# A minibinder against an Actinomycetota NUDIX protein

The target is a NUDIX domain-containing protein from Actinomycetota, and the binder is a 66-residue, three-helix miniprotein.

Target sequence: MAATHPASGPRRQRVAVYGLCEDSEDRVLLVRAAPYLTVAGQWFLPGGGLDHGEDPASGLRREFSEETGLEVDVGDLRGVLSDVFELPDGADLHTIRIIYDIRSFSGALRDEVDGSSDVARWVPIQEAWELPLRPYVRRALSELR

Starting binder: SSEQTERKLQQAIRKLRRKLEKHPDSDDDEYQVARALVKRFEANGSSSEVLSLYQEASFIIVNGFR

Predicted complex (target, then binder):
Amino acid sequence: MAATHPASGPRRQRVAVYGLCEDSEDRVLLVRAAPYLTVAGQWFLPGGGLDHGEDPASGLRREFSEETGLEVDVGDLRGVLSDVFELPDGADLHTIRIIYDIRSFSGALRDEVDGSSDVARWVPIQEAWELPLRPYVRRALSELR
Amino acid sequence: SSEQTERKLQQAIRKLRRKLEKHPDSDDDEYQVARALVKRFEANGSSSEVLSLYQEASFIIVNGFR
């Protein structure tokens, strides 16, 4: 019996941007998935998908403000990661994840209200490895610091 | 529990609605999937579909928008 591959579902791409924001105490800023999500308690980098036509730096500043309350100055490109997830309708979604340093930040850290994250926290790098990190976050911390 | 899952689904649907309101004319695939999910929820949020709707809605929030 030879298995034939069904025709692939639609192939889709999106671009997302994230920041590696470290402070002077060797901590990294992470955000936690909200309790209503199936990945509740897992940790993300601040960031998310770009809106159509949105510059990466603009999108990253928007996401940081929303998720952490911080106003940030976007720094150098650290690297680009990618992954593919099958969407519920069977399509493959290829996410291109652009990871930036954060050059500086201001404001007071706060938790997002009524969003897809519920906690923003400075986490010592040594402790971050023990958190339930999203796979791309673990890759970013291991490969792009 | 089914009641907990229904509450989580409602929260996920609210998040999707807010995302769609900000992008009412987007033809991007993740928005089309989100639109379809909200439509399915509104048409027939019966208890037999709650788990699948919840899993799909959470999945698209995490993997389509984050």

The site spans several strands and loops of the target, with hydrophobic surfaces at Y36–V39 and F85–P88 and charged residues including R12, R14 and E67. All structures and binding effects described here, however plausible, are computed rather than measured. Each variant is built on the best design so far, the incumbent, and compared with it.

## The third helix and its neighbors

The first variant combines K8F and N63H. Binder K8 rests on target Y36, while N63 touches target F85 and hydrogen-bonds to R134 and, through its backbone, R14. The complex is likely no different in stability from the incumbent's. F8 adds contact with target P35, and H63 loses the R134 bond. The effects may be small or may cancel, and the starting design stays.

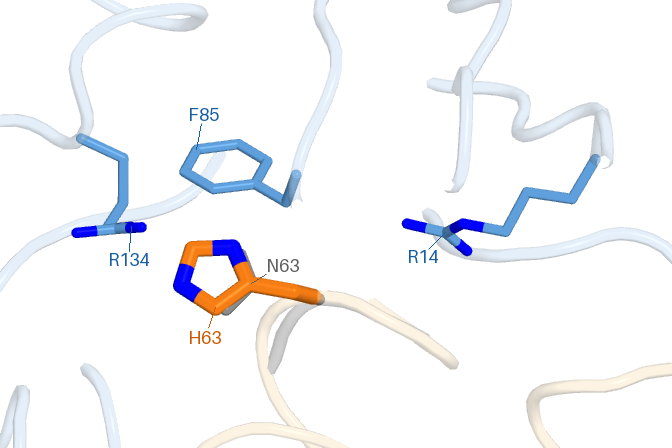
N63H near target R14, F85 and R134, with the old side chain gray, the new one orange and target residues blue. Each close-up shows one of several predicted models, with close polar atoms joined by dashes; a bond that most other predictions lack is treated as absent in the text.

Next come F59S and G64E. Binder F59 lies across target F85–P88, and the G64 backbone bonds to target R14. With these in place, predicted binding is far weaker. The binder shifts: S59 touches target L87 and hydrogen-bonds to D89, while E64 loses the R14 bond. Serine probably cannot replace the ring's broad hydrophobic contact, and glutamate may fit poorly where glycine sat.

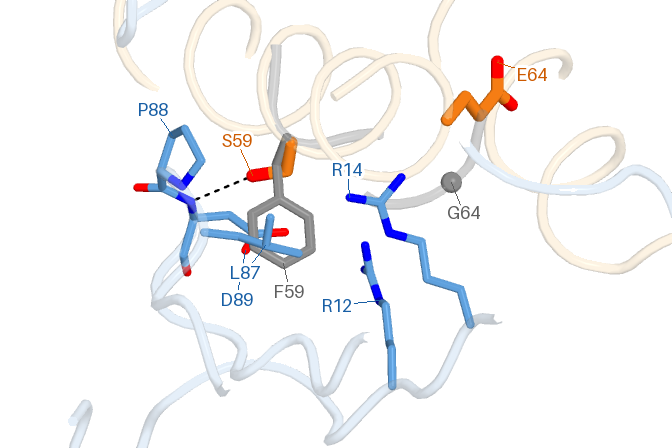
F59S and G64E near target R14, L87 and D89, with the old binder superposed on the new pose.

E56M and F65G alter a binder glutamate that touches target P88 and a phenylalanine that bonds, backbone to backbone, with target G49. When they are modeled, the complex is greatly destabilized. No reliable placement emerges, so contacts cannot explain the loss, though glycine's flexibility could fray the end of the helix.

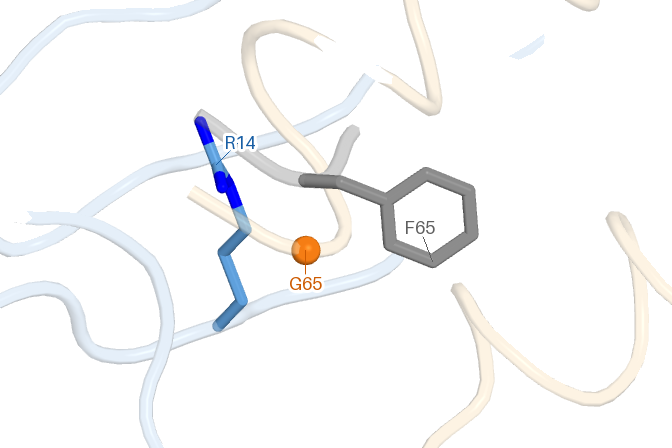
F65G beside target R14.

Q11Y and Y54L both involve binder residues lying against target Y36. Y54 also touches target T38 and hydrogen-bonds to the backbone of both. Predicted affinity falls far below the incumbent's. The binding mode becomes uncertain. Leucine lacks tyrosine's hydroxyl and ring, a plausible cost, but Q11Y could also be responsible.

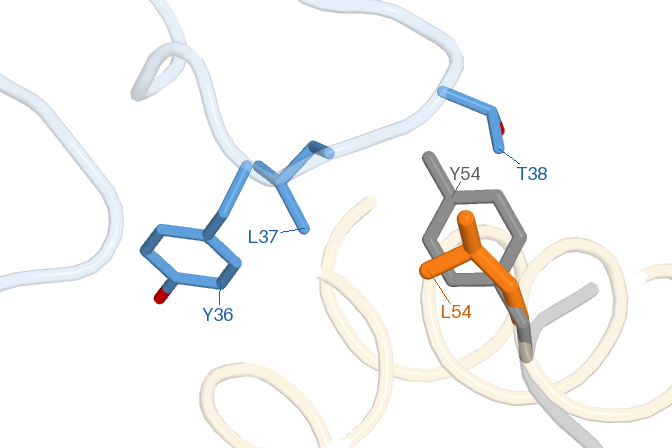
Y54L with target Y36, L37 and T38.

Another variant pairs V33L with R66H. Binder V33 touches target D89. The terminal R66 lies on target F44, forms a salt bridge with E67 and bonds through its backbone to R14 and Y18. What the pair produces is much weaker predicted binding. The model finds no convincing arrangement. Histidine, shorter and mostly neutral, is probably a poor partner for target E67.

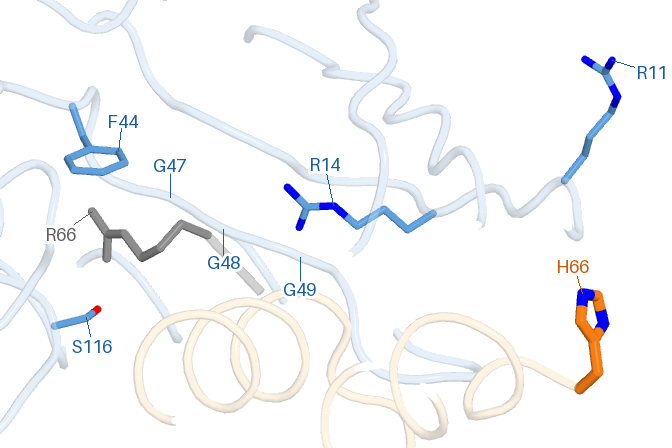
R66H near target R14, F44 and G47–G49, with the variant superposed on the earlier design's pose.

N63L and G64L replace two binder residues whose backbones bond to target R14, with N63 also contacting F85 and R134. The changes appear highly detrimental to predicted binding. L63 keeps its R14 bond but trades target F85 and R134 for L93. L64 loses its bond, and binder V62 leaves target L37 and V39. As with glutamate, a side chain at position 64 may disturb how the helix sits.

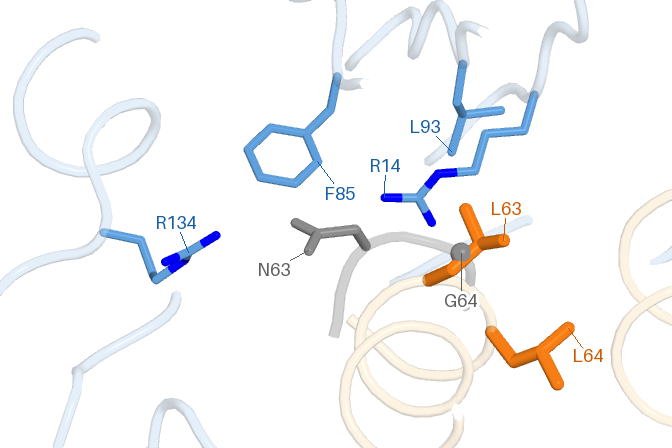
N63L and G64L with target R14, F85, L93 and R134.

F59M and F65H exchange the binder phenylalanines that contact target F85–P88 and G49, respectively. The resulting complex is likely far looser than the incumbent's. No dependable geometry is available to explain this. Methionine keeps hydrophobicity and histidine keeps a ring, yet together they apparently cannot stand in for the originals.

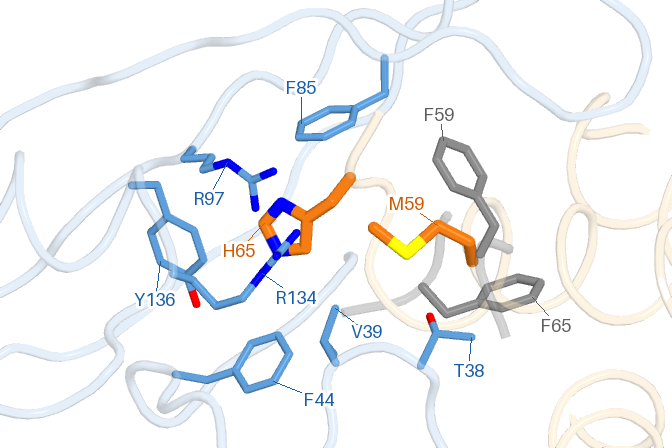
F59M and F65H near target F44, F85 and R97, with the variant overlaid on the earlier design's pose.

R18K and V62A are tried together. Binder R18 forms a salt bridge and a hydrogen bond with target D114, and V62 nestles among target L37, V39 and F44. With both in place, binding is predicted to be weaker. K18 hardly reaches target D114, and A62 only grazes V39, F44 and R134. Alanine probably underfills this hydrophobic patch, though the lost salt bridge may also matter.

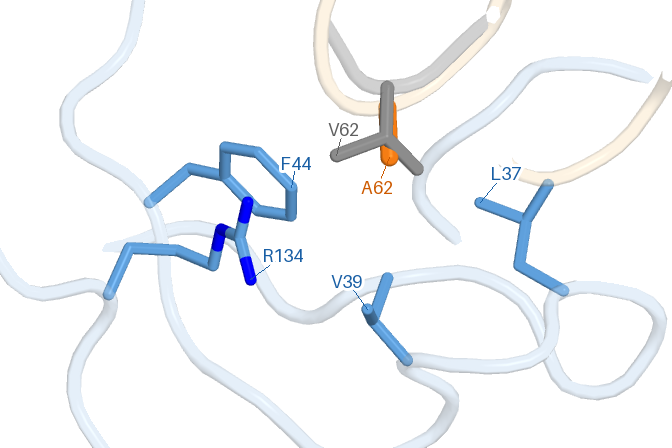
V62A among target L37, V39, F44 and R134.

## The first two helices

R18K returns alongside D29E, again replacing the binder's partner for target D114. Binder D29 lies against target R12 in a salt bridge. When this pair is modeled, the complex is stabilized, and the variant becomes the incumbent. E29 keeps the bridge and extends to target L87, D89 and A91, while binder V33 gains L87. The extra methylene plausibly adds enough packing to outweigh the nearby negative charge of target D89. K18 still scarcely meets target D114, suggesting that bridge is dispensable and V62A was the larger problem before.

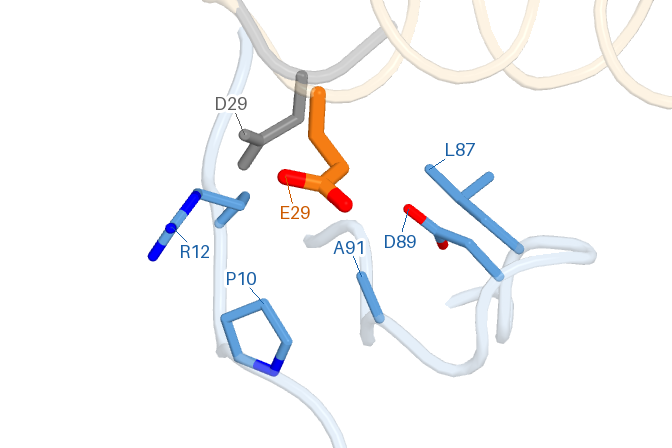
D29E with target R12, L87, D89 and A91.

E30P and V33L follow. Binder E30 only brushes target R14, L87 and L93, while V33 now contacts target L87, P88 and D89. Predicted affinity stands below the incumbent's. P30 makes no lasting contact, L33 retains only target L87, and binder E29 loses L87 and A91. Proline may distort the second helix, or the larger leucine may push it away.

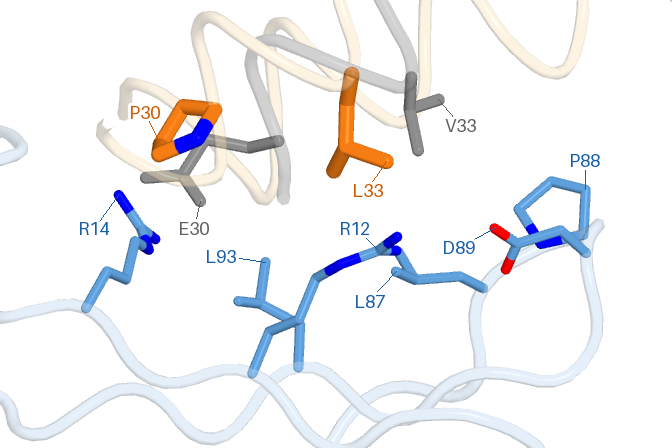
E30P and V33L near target L87, P88 and D89.

K8M and K15Y replace two binder lysines, the first resting on target Y36 and the second just skimming Y36 and S116. What they produce is tighter predicted binding, and both are carried forward. M8 stays on target Y36, and Y15 settles against S116. Binder K22 gains a salt bridge with target D51 and binder R66 reaches S116, although the binder's V62 loses F44 and its N63 loses R134. Less polar side chains may pack better here, but neither change can be credited alone.

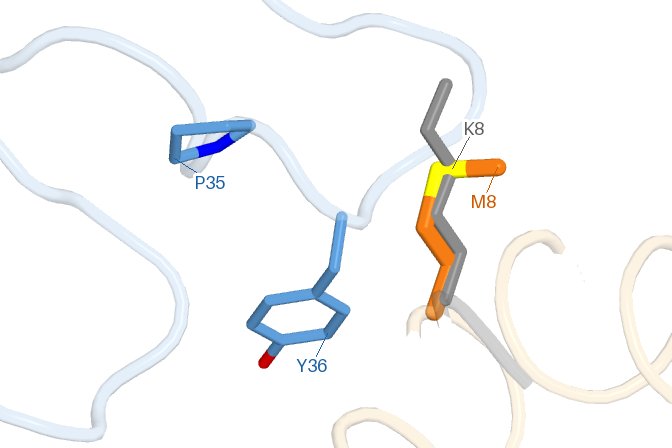
K8M beside target P35 and Y36.

## Around target R12

M8Y comes with E29D. Binder M8 touches target Y36, and E29 bridges to target R12 while contacting L87 and A91. The pair appears detrimental to predicted binding. Y8 adds target P35, as F8 did, but D29 keeps only R12. This fits the idea that glutamate's reach matters, though tyrosine may contribute to the loss.

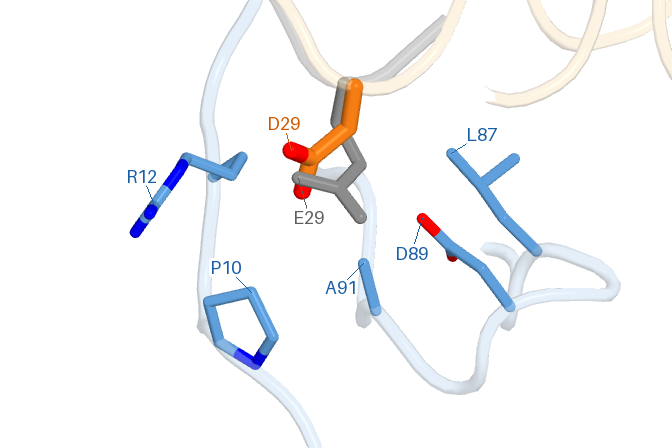
E29D with target R12, L87, D89 and A91.

E29Q and E30D alter the same binder glutamate on target R12 and its neighbor, which lightly touches target R14, L87 and L93. This complex is likely looser than the incumbent's. Q29 still lies on target R12, without the salt bridge or the L87 and A91 contacts, and D30 has no consistent partner. Glutamine matches glutamate's length, so charge probably matters too.

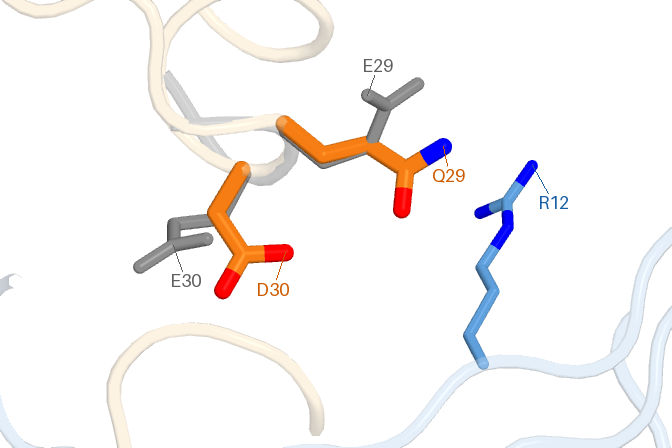
E29Q and E30D near target R12, with the old binder superposed on the new pose.

E29K and E30N revisit these binder positions, the first bridged to target R12 and the second at the edge of the interface. With them in place, predicted binding is far weaker. K29 touches only target R12, and N30 grazes R12 and R14. Replacing two acids with a base and an amide beside these arginines plausibly turns attraction into repulsion.

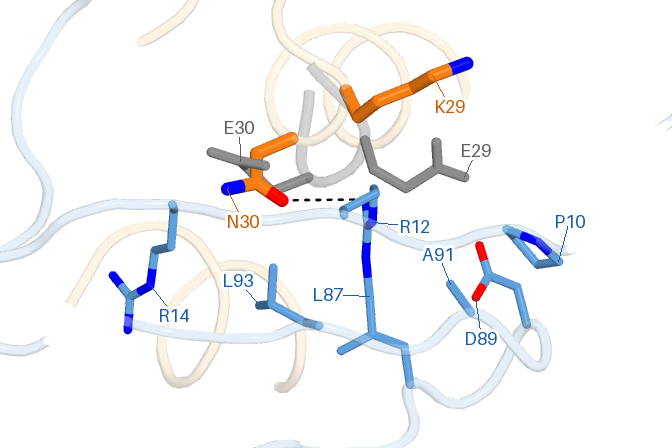
E29K and E30N near target R12, R14 and L87.

## The binder's C-terminus

E29D is now paired with F65Q, changing the binder's contacts with target R12, L87 and A91 and the residue bonded to target G49. In the model, the complex is greatly destabilized. D29 keeps just its salt bridge, Q65 has no stable contact, and binder R66 loses its bond to target R14. The drop exceeds that of the other E29D variant, hinting that F65 helps position the terminus.

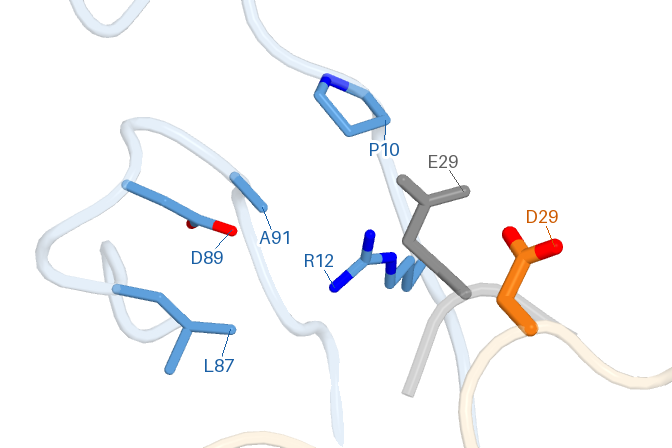
E29D near target R12, L87 and A91.

F65R and R66K replace the binder's final two residues. F65 bonds to target G49, while R66 contacts target R14, Y18, F44, G47, E67 and S116. Predicted affinity stands far below the incumbent's. R65 forms salt bridges with target D51 and E63, but approaches the positive R62 and loses G49. K66 keeps target E67 and gains R97 while losing R14 and G47. The new ion pairs apparently cannot make up for the lost hydrogen bonds.

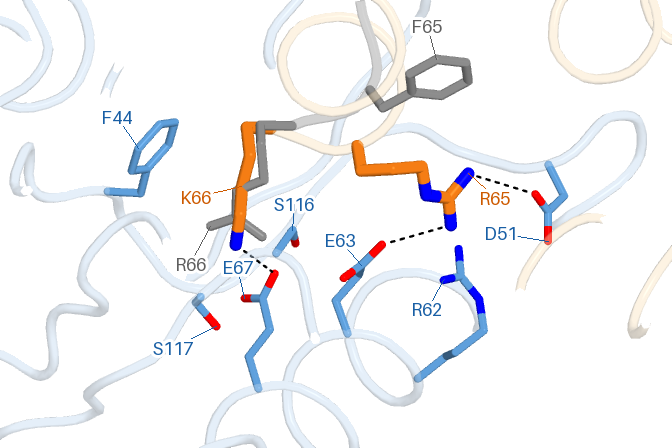
F65R and R66K with target F44, D51, R62, E63 and E67.

## What the target asks of a binder

The best design carries K8M, K15Y, R18K and D29E. It is predicted to bind far better than the start, with a confidently modeled interface.

Final binder: SSEQTERMLQQAIRYLRKKLEKHPDSDDEEYQVARALVKRFEANGSSSEVLSLYQEASFIIVNGFR

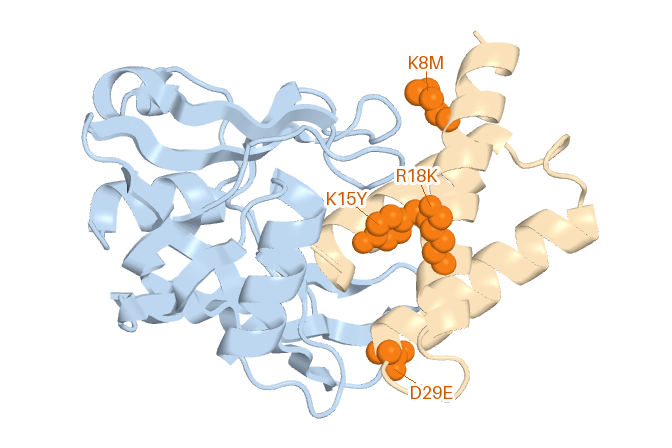
The final complex, with the target pale blue, the binder pale orange and side chains that differ from the start as orange spheres.

Because changes came in pairs, preferences at single positions remain inferences. The predictions favor keeping the binder's third helix intact: Y54 and S58 hydrogen-bonding to the target's Y36–T38 loop, aromatic F59 on target F85–P88, and hydrophobic V62 against target L37 and V39. They also favor the binder's terminal G64, F65 and R66, which supply backbone bonds to target R14, G49 and Y18 and a positive charge for E67.

Elsewhere, they favor glutamate at binder position 29, acidic enough for target R12 and long enough for L87 and A91, supported by compact V33. Methionine at 8 with tyrosine at 15 suits target Y36 and S116, while a salt bridge to D114 seems optional.

The predictions argue against shortening, neutralizing or reversing the charge of binder E29, putting proline at 30, shrinking 59 or 62, adding bulk at 64, and replacing F65 or R66, even when the replacement offers new salt bridges.